User: The target is the bacterial Stage 0 sporulation protein A homolog.

Target sequence: MIRIVVVEDEILVKKGLILTTDWQKYGCEVVGEASNGLEGVQLIDRVKPDIVITDIRMPGLDGIKMIESLKENGVSPEFIIITGYGEFEYARKALKLGVRDFLVKPIDDDDLDNALTNTCQAVLDKQRIEKIRDKLDNIGESRVMLFKEYIVDQVSEDDYVGRAVKYISLNYSMDITVKTVADNLFISESYLSRLFKLKVGQTFGDYLTYYRIKKACEYLREPDGKIYEIAEKIGYRDQRYFSLIFKKLVGVTPKEFRDKLNSRL

Starting nanobody, numbered sequentially along the chain: DVQLQESGGGLVQAGGSLRLSCAASGSISDMNIIGWWRQAPGKEREFVARILNARTIKLADSVKGRFTISIDSAENTLALQMNRLKPEDTAVYYCFAIGDDVYWGQGTQVTVSS

Backbone model:
């Protein structure tokens, strides 16, 4: 539920907004109101709302100074400014402070609907991005990012594990199993499985899965290409299954992973 | 100083209709905002409909197409015509007006049986 505070000294404007808006339509609730900028600062700092709807011109601390004070204290809700006719200088100052939208008195129902719809969407987008950033900040602890490729520079004919790892590196995009590799090496499936786990420290299936997902991360560094194309390139025929495994091992979806890389660059 | 009095509530079966009226002590056409709220038992008050400056109508999405709000200038009353009533419309309905202050009526009970 998106939390809203309204700061306005005029009863008609304040109560008209609070009492005659269908807040549930936007997934919002009004959690407080204030009649001046000083009361507003104290309330907003205590309540930590997602959206503040405030008049610019108020007795005492005006809306511009209220916004400035809150930013200095690290409180950064989305702001919707209510402004009177001809208050363009204040509107320009508010734009420099990064307010989301403006409403000119008398507040038009369609303008309010647009402002709330767009601002609520901005709040939800911000929350989603912050959640993704928290997950991506922890991604270095993921098993996929700690995964070490078993490196073999020269492979002798009797190094079955080295040959198996080489086979995986060349064929991971195809439908391969421990049986597939064992048949190619002319050894039993059970022998290869035991030897692989002993020397690599992982099962064949786990190694292949981690290898594929690590390769997917490399392909996702490129800004273009469809997720389903990447899934196919690394050996998954089902994009939904690929995305599920990727999220399980990396902590975020393939789309979220790429979005983080592109938005920070 | 404005006094508001609701009437027209009652018991009705689902799919039925009711017409609520709100009488005001002053001229209803002079009120900046006049409208209806409702409160179901154990729930927060909910906006239903209002008229701004005797002209501009706003309805909550939950009642659009079913409820109509109007002013009868000759009778000096605010009306709420409620059609195709549902059990979830069961509530106390309050008339309100906003100007220099917020004025509320006493409320009228609407009960919609299934």
């Amino acid at each position: 539920m998106i939390r809203i505070v309204v700061v306005e000294d005029e009863i008609l404007v304040k109560k008209g907004l609070i009492l005659t808006t269908d807040w549930q339509k936007y997934g919002c609730e009004v959690v407080g109101e204030a009649s001046n900028g000083l009361e507003g600062v104290q309330l907003i700092d205590r309540v930590k709302p997602d959206i503040v709807i405030t008049d610019i011109r108020m007795p005492g601390l005006d809306g511009i100074k209220m916004i400035e004070s809150l930013k200095e204290n690290g409180v950064s809700p989305e702001f919707i400014i209510i402004t009177g006719y001809g208050e363009f200088e204040y509107a320009r100052k508010a734009l420099k402070l990064g307010v989301r939208d403006f409403l000119v008195k008398p507040i038009d129902d369609d303008d309010l609907d647009n402002a709330l719809t767009n601002t609520c969407q901005a709040v939800l987008d911000k929350q989603r991005i912050e959640k993704i950033r928290d997950k991506l900040d922890n991604i270095g602890e993921s098993r996929v990012m700690l995964f070490k490729e078993y490196i073999v520079d020269q492979v002798s004919e009797d190094d079955y594990v080295g040959r198996a790892v080489k086979y995986i590196s060349l064929n991971y995009s195809m439908d391969i199993t421990v049986k597939t590799v064992a048949d190619n090496l002319f050894i039993s499936e059970s022998y290869l499985s035991r030897l692989f786990k002993l020397k690599v420290g992982q099962t064949f299936g786990d190694y292949l899965t981690y290898y594929r997902i690590k390769k997917a991360c490399e392909y996702l560094r490129e800004p273009d290409g469809k997720i389903y194309e990447i899934a196919e390139k690394i050996g998954y025929r089902d994009q939904r299954y690929f995305s599920l495994i990727f999220k399980k091992l990396v902590g975020v979806t393939p789309k979220e992973f790429r979005d983080k890389l592109n938005s920070r660059l | 100083d404005v006094q508001l009095q609701e009437s027209g509530g009652g018991l009705v079966q689902a799919g039925g209709s009711l017409r609520l009226s709100c009488a005001a002590s002053g001229s209803i056409s002079d009120m900046n905002i006049i409208g209806w709220w409702r409160q179901a038992p154990g729930k927060e008050r909910e906006f239903v409909a209002r008229i701004l400056n005797a002209r501009t109508i706003k309805l909550a999405d939950s009642v659009k197409g079913r409820f109509t709000i109007s002013i009868d200038s000759a009778e000096n009353t605010l009306a709420l015509q409620m059609n195709r009533l549902k059990p979830e419309d069961t509530a106390v309905y309050y008339c309100f007006a906003i100007g220099d202050d917020v004025y509320w009526g006493q409320g009228t009970q609407v009960t919609v049986s299934s």

Expert: All structures and binding changes here are computed by a model, not measured.

User: The first trial combines R50K, F96L, G99S and V102P. Does this variant retain less affinity than the starting design?

Expert: Yes, it is predicted to retain far less. Originally, the binder's Arg50 forms a salt bridge with target Asp109 and joins Phe96 against target Thr20. Binder Val102 rests on target Lys15 and Leu19, while Gly99 grazes target Ile11 and Leu12. The variant cannot be placed reliably, and no single swap can be blamed. The starting design remains our reference.

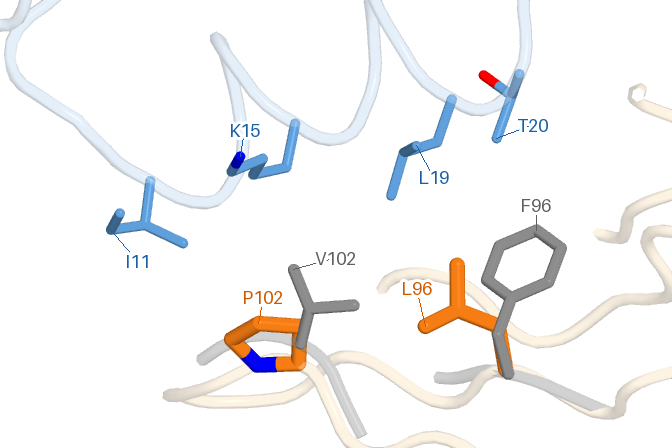
V102P and F96L are overlaid on the earlier pose, with old side chains gray, new ones orange, and target Ile11, Lys15, Leu19 and Thr20 blue. The close-ups each come from a single predicted structure, whose polar contacts are dashed; the text follows the consensus of the predictions, so the two can differ.

User: Is I98L likely to harm binding?

Expert: Yes, the predicted harm is large. Ile98, in the binder's CDR3 loop, lies against target Leu12, Lys15 and Leu19, whereas leucine yields no dependable binding arrangement. Both are hydrophobic and equal in size, so this helical surface may need isoleucine's particular branching.

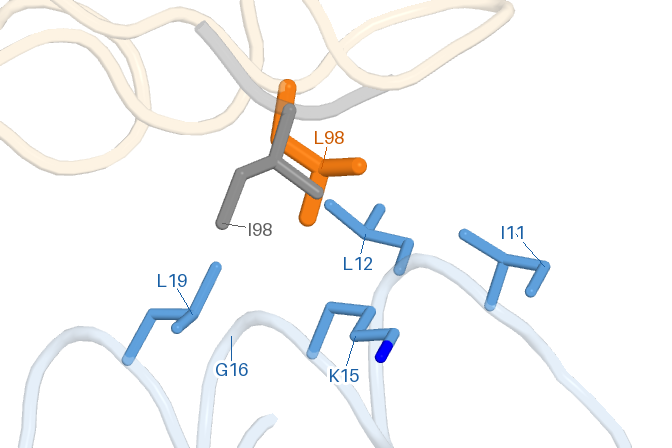
I98L is overlaid on the earlier pose beside target Leu12, Lys15 and Leu19.

User: Tell me whether T56S affects binding.

Expert: It doesn't appear to in the model. Thr56 in CDR2 only brushes target Asp109, and serine makes no lasting contact, so the lost methyl group seems dispensable. Binder Glu44 also comes near the similarly charged target Glu29, without evident cost. The reference stays.

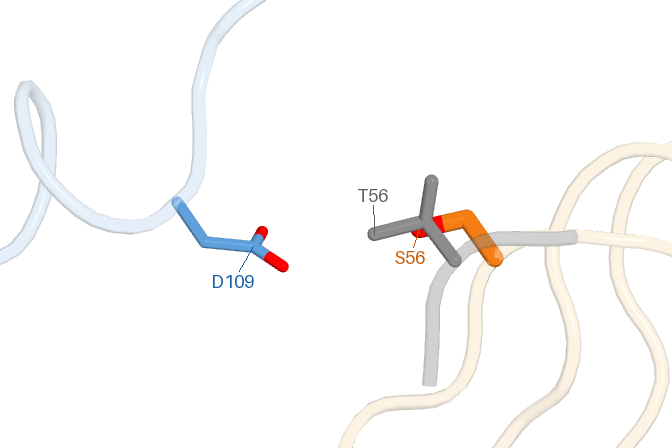
T56S is shown with target Asp109.

User: Does G99R weaken binding?

Expert: No, it strengthens predicted binding and joins the reference. Gly99 in CDR3 skims target Ile11 and Leu12, and arginine skims just Leu12, while binder Ile98 loses its packing against target Leu19. These contacts don't explain the gain.

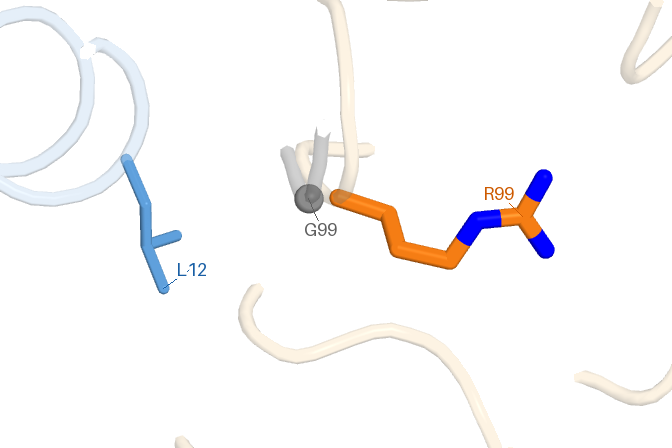
G99R is shown with target Leu12.

User: Is the variant with I33L, T56S, K58R and R99S going to bind worse?

Expert: Yes, it is expected to bind much worse. In the reference, Ile33 in CDR1 sits against target Leu12, and Lys58 in CDR2 hydrogen-bonds to the backbone of target Thr20. Binder Thr56 and Arg99 make only glancing contact. No trustworthy complex emerges after the swaps, so their individual roles are unclear, and none is kept.

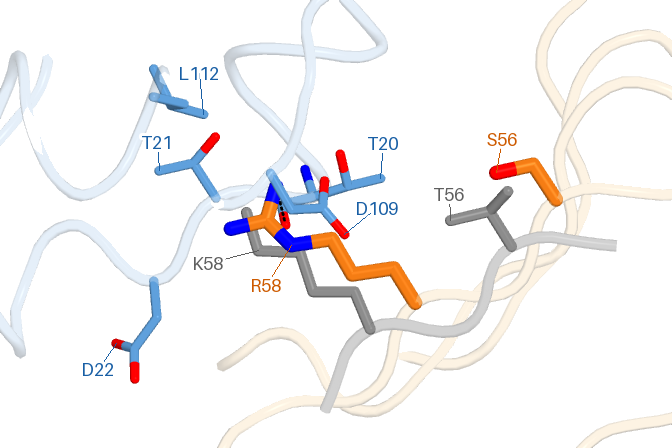
K58R and T56S are shown with target Thr20, Asp22 and Asp109.

User: Do N32D, I33A, R50S and I98F together hurt binding?

Expert: Yes, they hurt modelled binding badly. Binder Asn32, Ile33 and Ile98 gather around target Leu12, and the swaps bring a charge, a shorter side chain and a bulky ring to that hydrophobic spot. Serine also cannot replace Arg50's salt bridge to target Asp109. Any of these could matter, but the variant's placement is too uncertain to say.

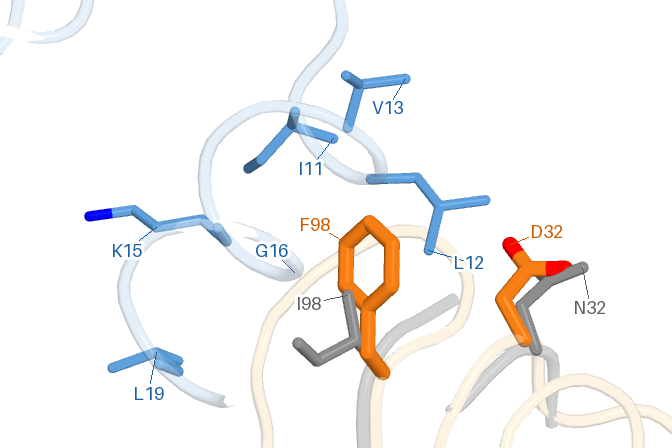
I98F and N32D are overlaid on the earlier pose near target Leu12, Lys15 and Leu19.

User: Does the F96Q variant retain less affinity than the reference?

Expert: Yes, its computed affinity is far lower. Phe96 in CDR3 leans on target Thr20, and with glutamine the model finds no convincing fit. Perhaps a polar amide is costly in this largely nonpolar part of the interface.

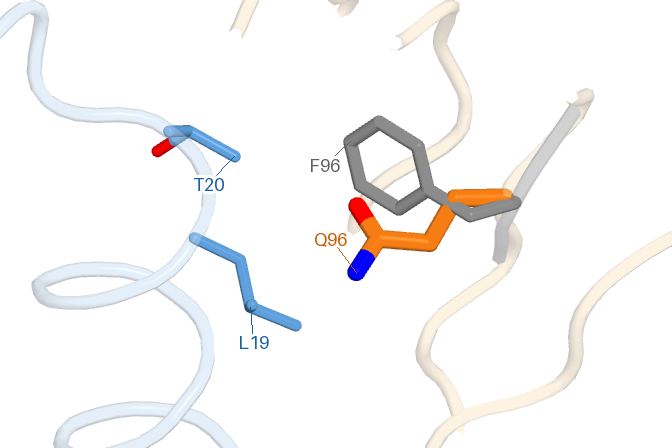
F96Q is overlaid on the earlier pose beside target Leu19 and Thr20.

User: Are M31L, A54N, R55G and T56S likely to be harmful together?

Expert: No, they are predicted to be beneficial, and all four enter the reference. Position 31 in CDR1 and positions 54 and 55 in CDR2 have no persistent target contact before or after, and position 56 still grazes target Asp109. Asparagine and glycine may suit the loop's turn, but the contacts offer no explanation, and no one swap can take the credit.

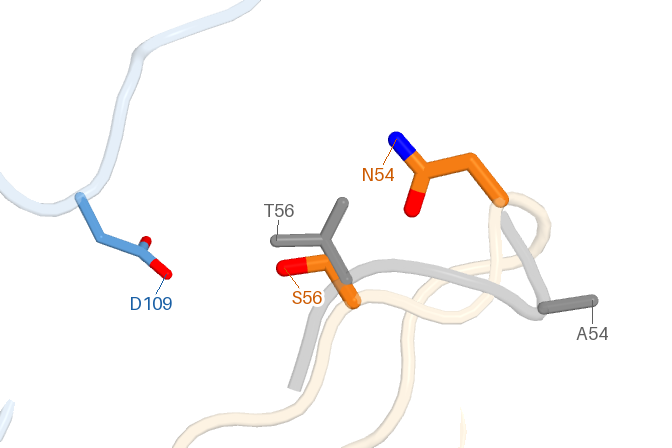
T56S and A54N are shown with target Asp109.

User: Tell me whether S29D changes how the nanobody binds.

Expert: It doesn't seem to, as predicted binding is about the same. Neither serine nor aspartate at this CDR1 position engages the target steadily, so the new charge probably faces solvent. The swap isn't carried forward.

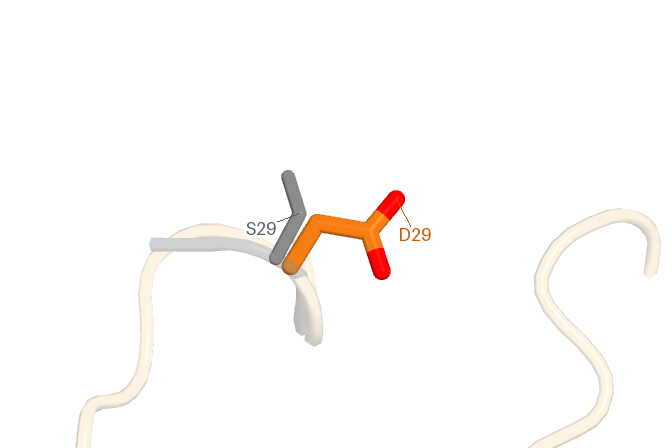
S29D is shown with no target residue close enough to draw.

User: Does R50V weaken binding?

Expert: Yes, sharply, according to the prediction. Valine at this CDR2 position still meets target Thr20 but loses the salt bridge to Asp109. The interface also shifts: binder Asn32 and Ile33 leave target Leu12, and Phe96 leaves target Thr20, which binder Ile33 and Leu52 now touch. Binder Lys58 takes over the salt bridge, apparently without making up the loss. Arg50 may therefore help position the nanobody as well as supply charge.

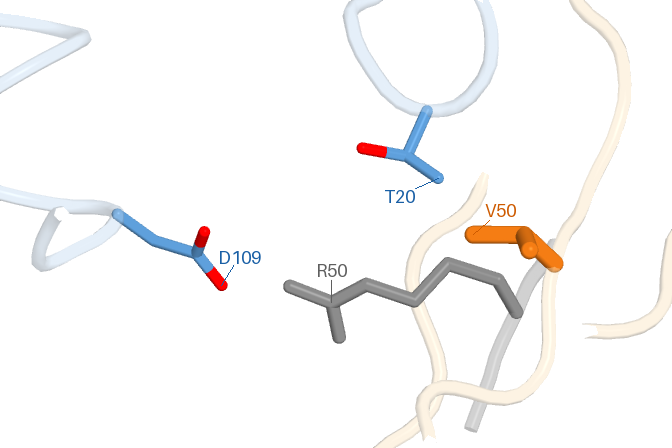
R50V is shown with target Thr20 and Asp109.

User: Is the I33G variant going to bind worse?

Expert: Yes, far worse in the model. Glycine removes the CDR1 side chain that covers target Leu12, and no reliable bound arrangement remains. Lost hydrophobic packing and a looser backbone are both plausible causes.

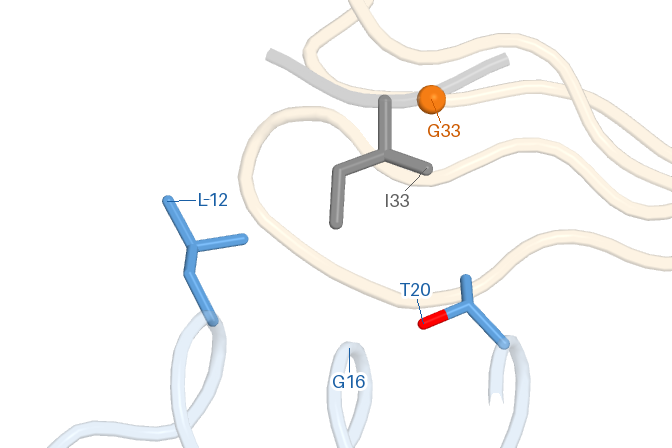
I33G is shown with target Leu12, Gly16 and Thr20.

User: Does combining L52F, N54A, G55R and R99S hurt binding?

Expert: Yes, predicted binding suffers greatly. The three CDR2 positions lack stable target contacts either way, and Ser99, like Arg99 in the current reference, just brushes target Ile11 and Leu12. Binder Ile98 even regains target Leu19, so the contacts don't account for the drop. The trial does replace three residues acquired in earlier gains, but it isolates none of them.

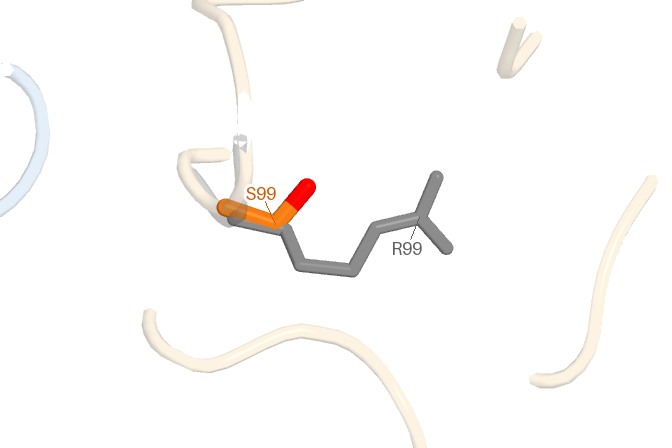
R99S is shown with no target residue near enough to draw.

User: Does the F96G variant retain less affinity than the reference?

Expert: No, it is predicted to hold more, and it becomes the reference. Glycine gives up Phe96's contact with target Thr20, but the binder's framework Trp37 now reaches that threonine, and Ile98 returns to target Leu19. Removing the ring may let these neighbors settle closer. Glutamine, by contrast, would leave a sizeable polar group in their way.

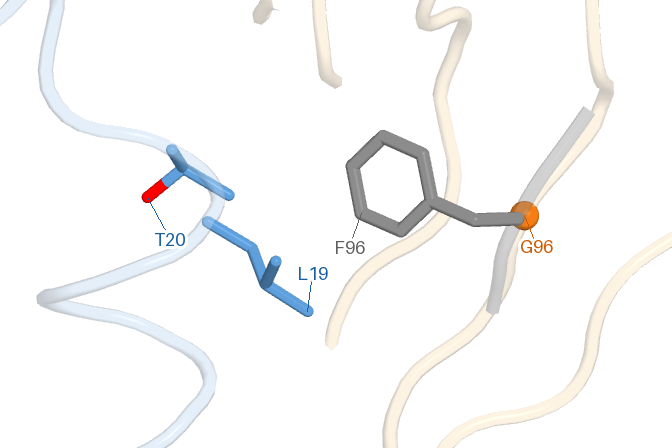
F96G is shown with target Leu19 and Thr20.

User: Is I98A likely to be harmful?

Expert: Yes, it is expected to be very harmful. Binder Ile98 spans target Leu12, Lys15 and Leu19, on successive turns of a helix, and the alanine variant has no credible docked position. A lone methyl group is probably too small to cover that surface.

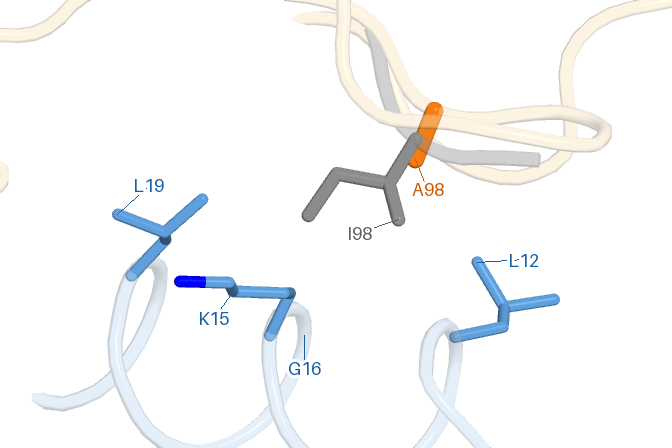
I98A is shown with target Leu12, Lys15, Gly16 and Leu19.

User: Tell me whether N32Y, I33L, K58S and I98F together affect binding.

Expert: They seem to: computed binding weakens greatly. Three swaps reshape the binder's cluster around target Leu12, and serine is probably too short to keep Lys58's hydrogen bond to the backbone of target Thr20. The new contacts can't be determined with confidence, nor the effects separated.

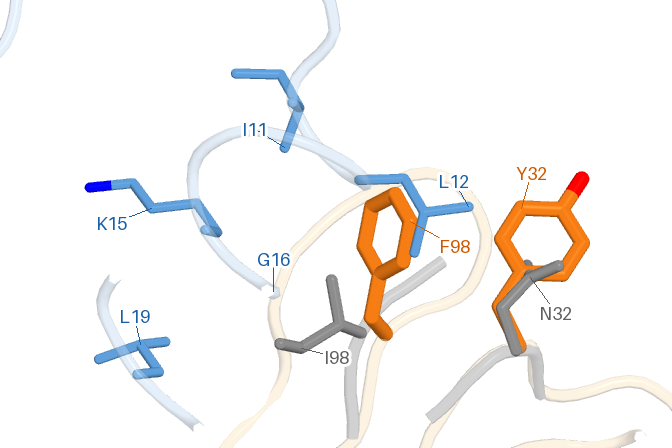
I98F and N32Y are overlaid on the earlier pose near target Leu12, Lys15 and Leu19.

User: Does I98Y weaken binding?

Expert: Yes, the predicted loss is large. Isoleucine's fit against target Leu12, Lys15 and Leu19 gives way to an uncertain complex, perhaps because tyrosine's ring crowds the helix. Since leucine and alanine also fare poorly, shape seems to count here beyond hydrophobicity.

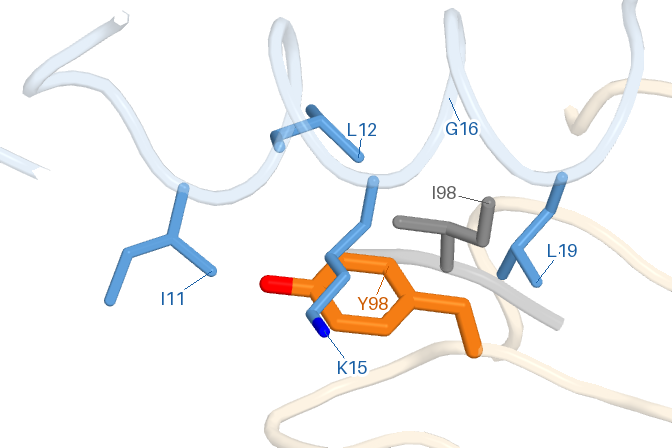
I98Y is shown with target Leu12, Lys15, Gly16 and Leu19.

User: Which design comes out best overall?

Expert: The one carrying M31L, A54N, R55G, T56S, F96G and G99R. It has a confidently modelled interface and is predicted to bind far better than the start.

Its sequence is: DVQLQESGGGLVQAGGSLRLSCAASGSISDLNIIGWWRQAPGKEREFVARILNNGSIKLADSVKGRFTISIDSAENTLALQMNRLKPEDTAVYYCGAIRDDVYWGQGTQVTVSS

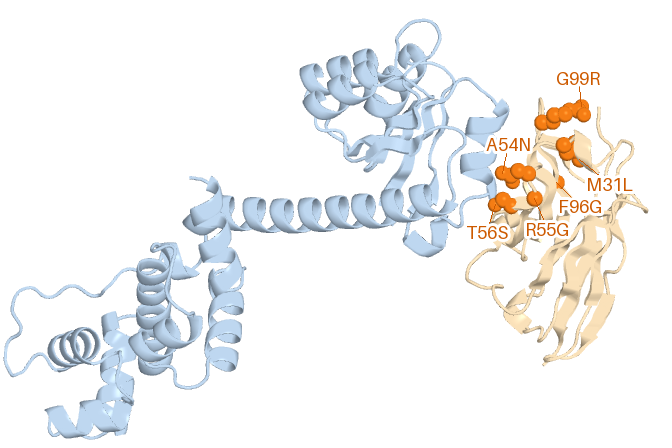
The final complex shows the target in pale blue and the binder in pale orange, with side chains that differ from the start as orange spheres.

User: What does this target want from a binder?

Expert: The predictions favor closely fitted, mostly hydrophobic cover for the target helix bearing Leu12, Lys15, Leu19 and Thr20. Binder Asn32, Ile33 and Ile98 surround target Leu12, while Ile98, Val102 and the framework aromatics Trp37, Phe47 and Trp104 cover target Leu19. Polar contacts complete the site: binder Arg50 pairs with target Asp109, and binder Trp37, Lys58 and Asp61 hydrogen-bond to target Leu19, Thr20 and Asp22, respectively.

On the binder, single swaps support isoleucine at 33 and 98, the long, positive arginine at 50, glycine at 96 and, for unclear reasons, arginine at 99. The predictions disfavor leucine, alanine or tyrosine at 98, glycine at 33, valine at 50 and glutamine at 96.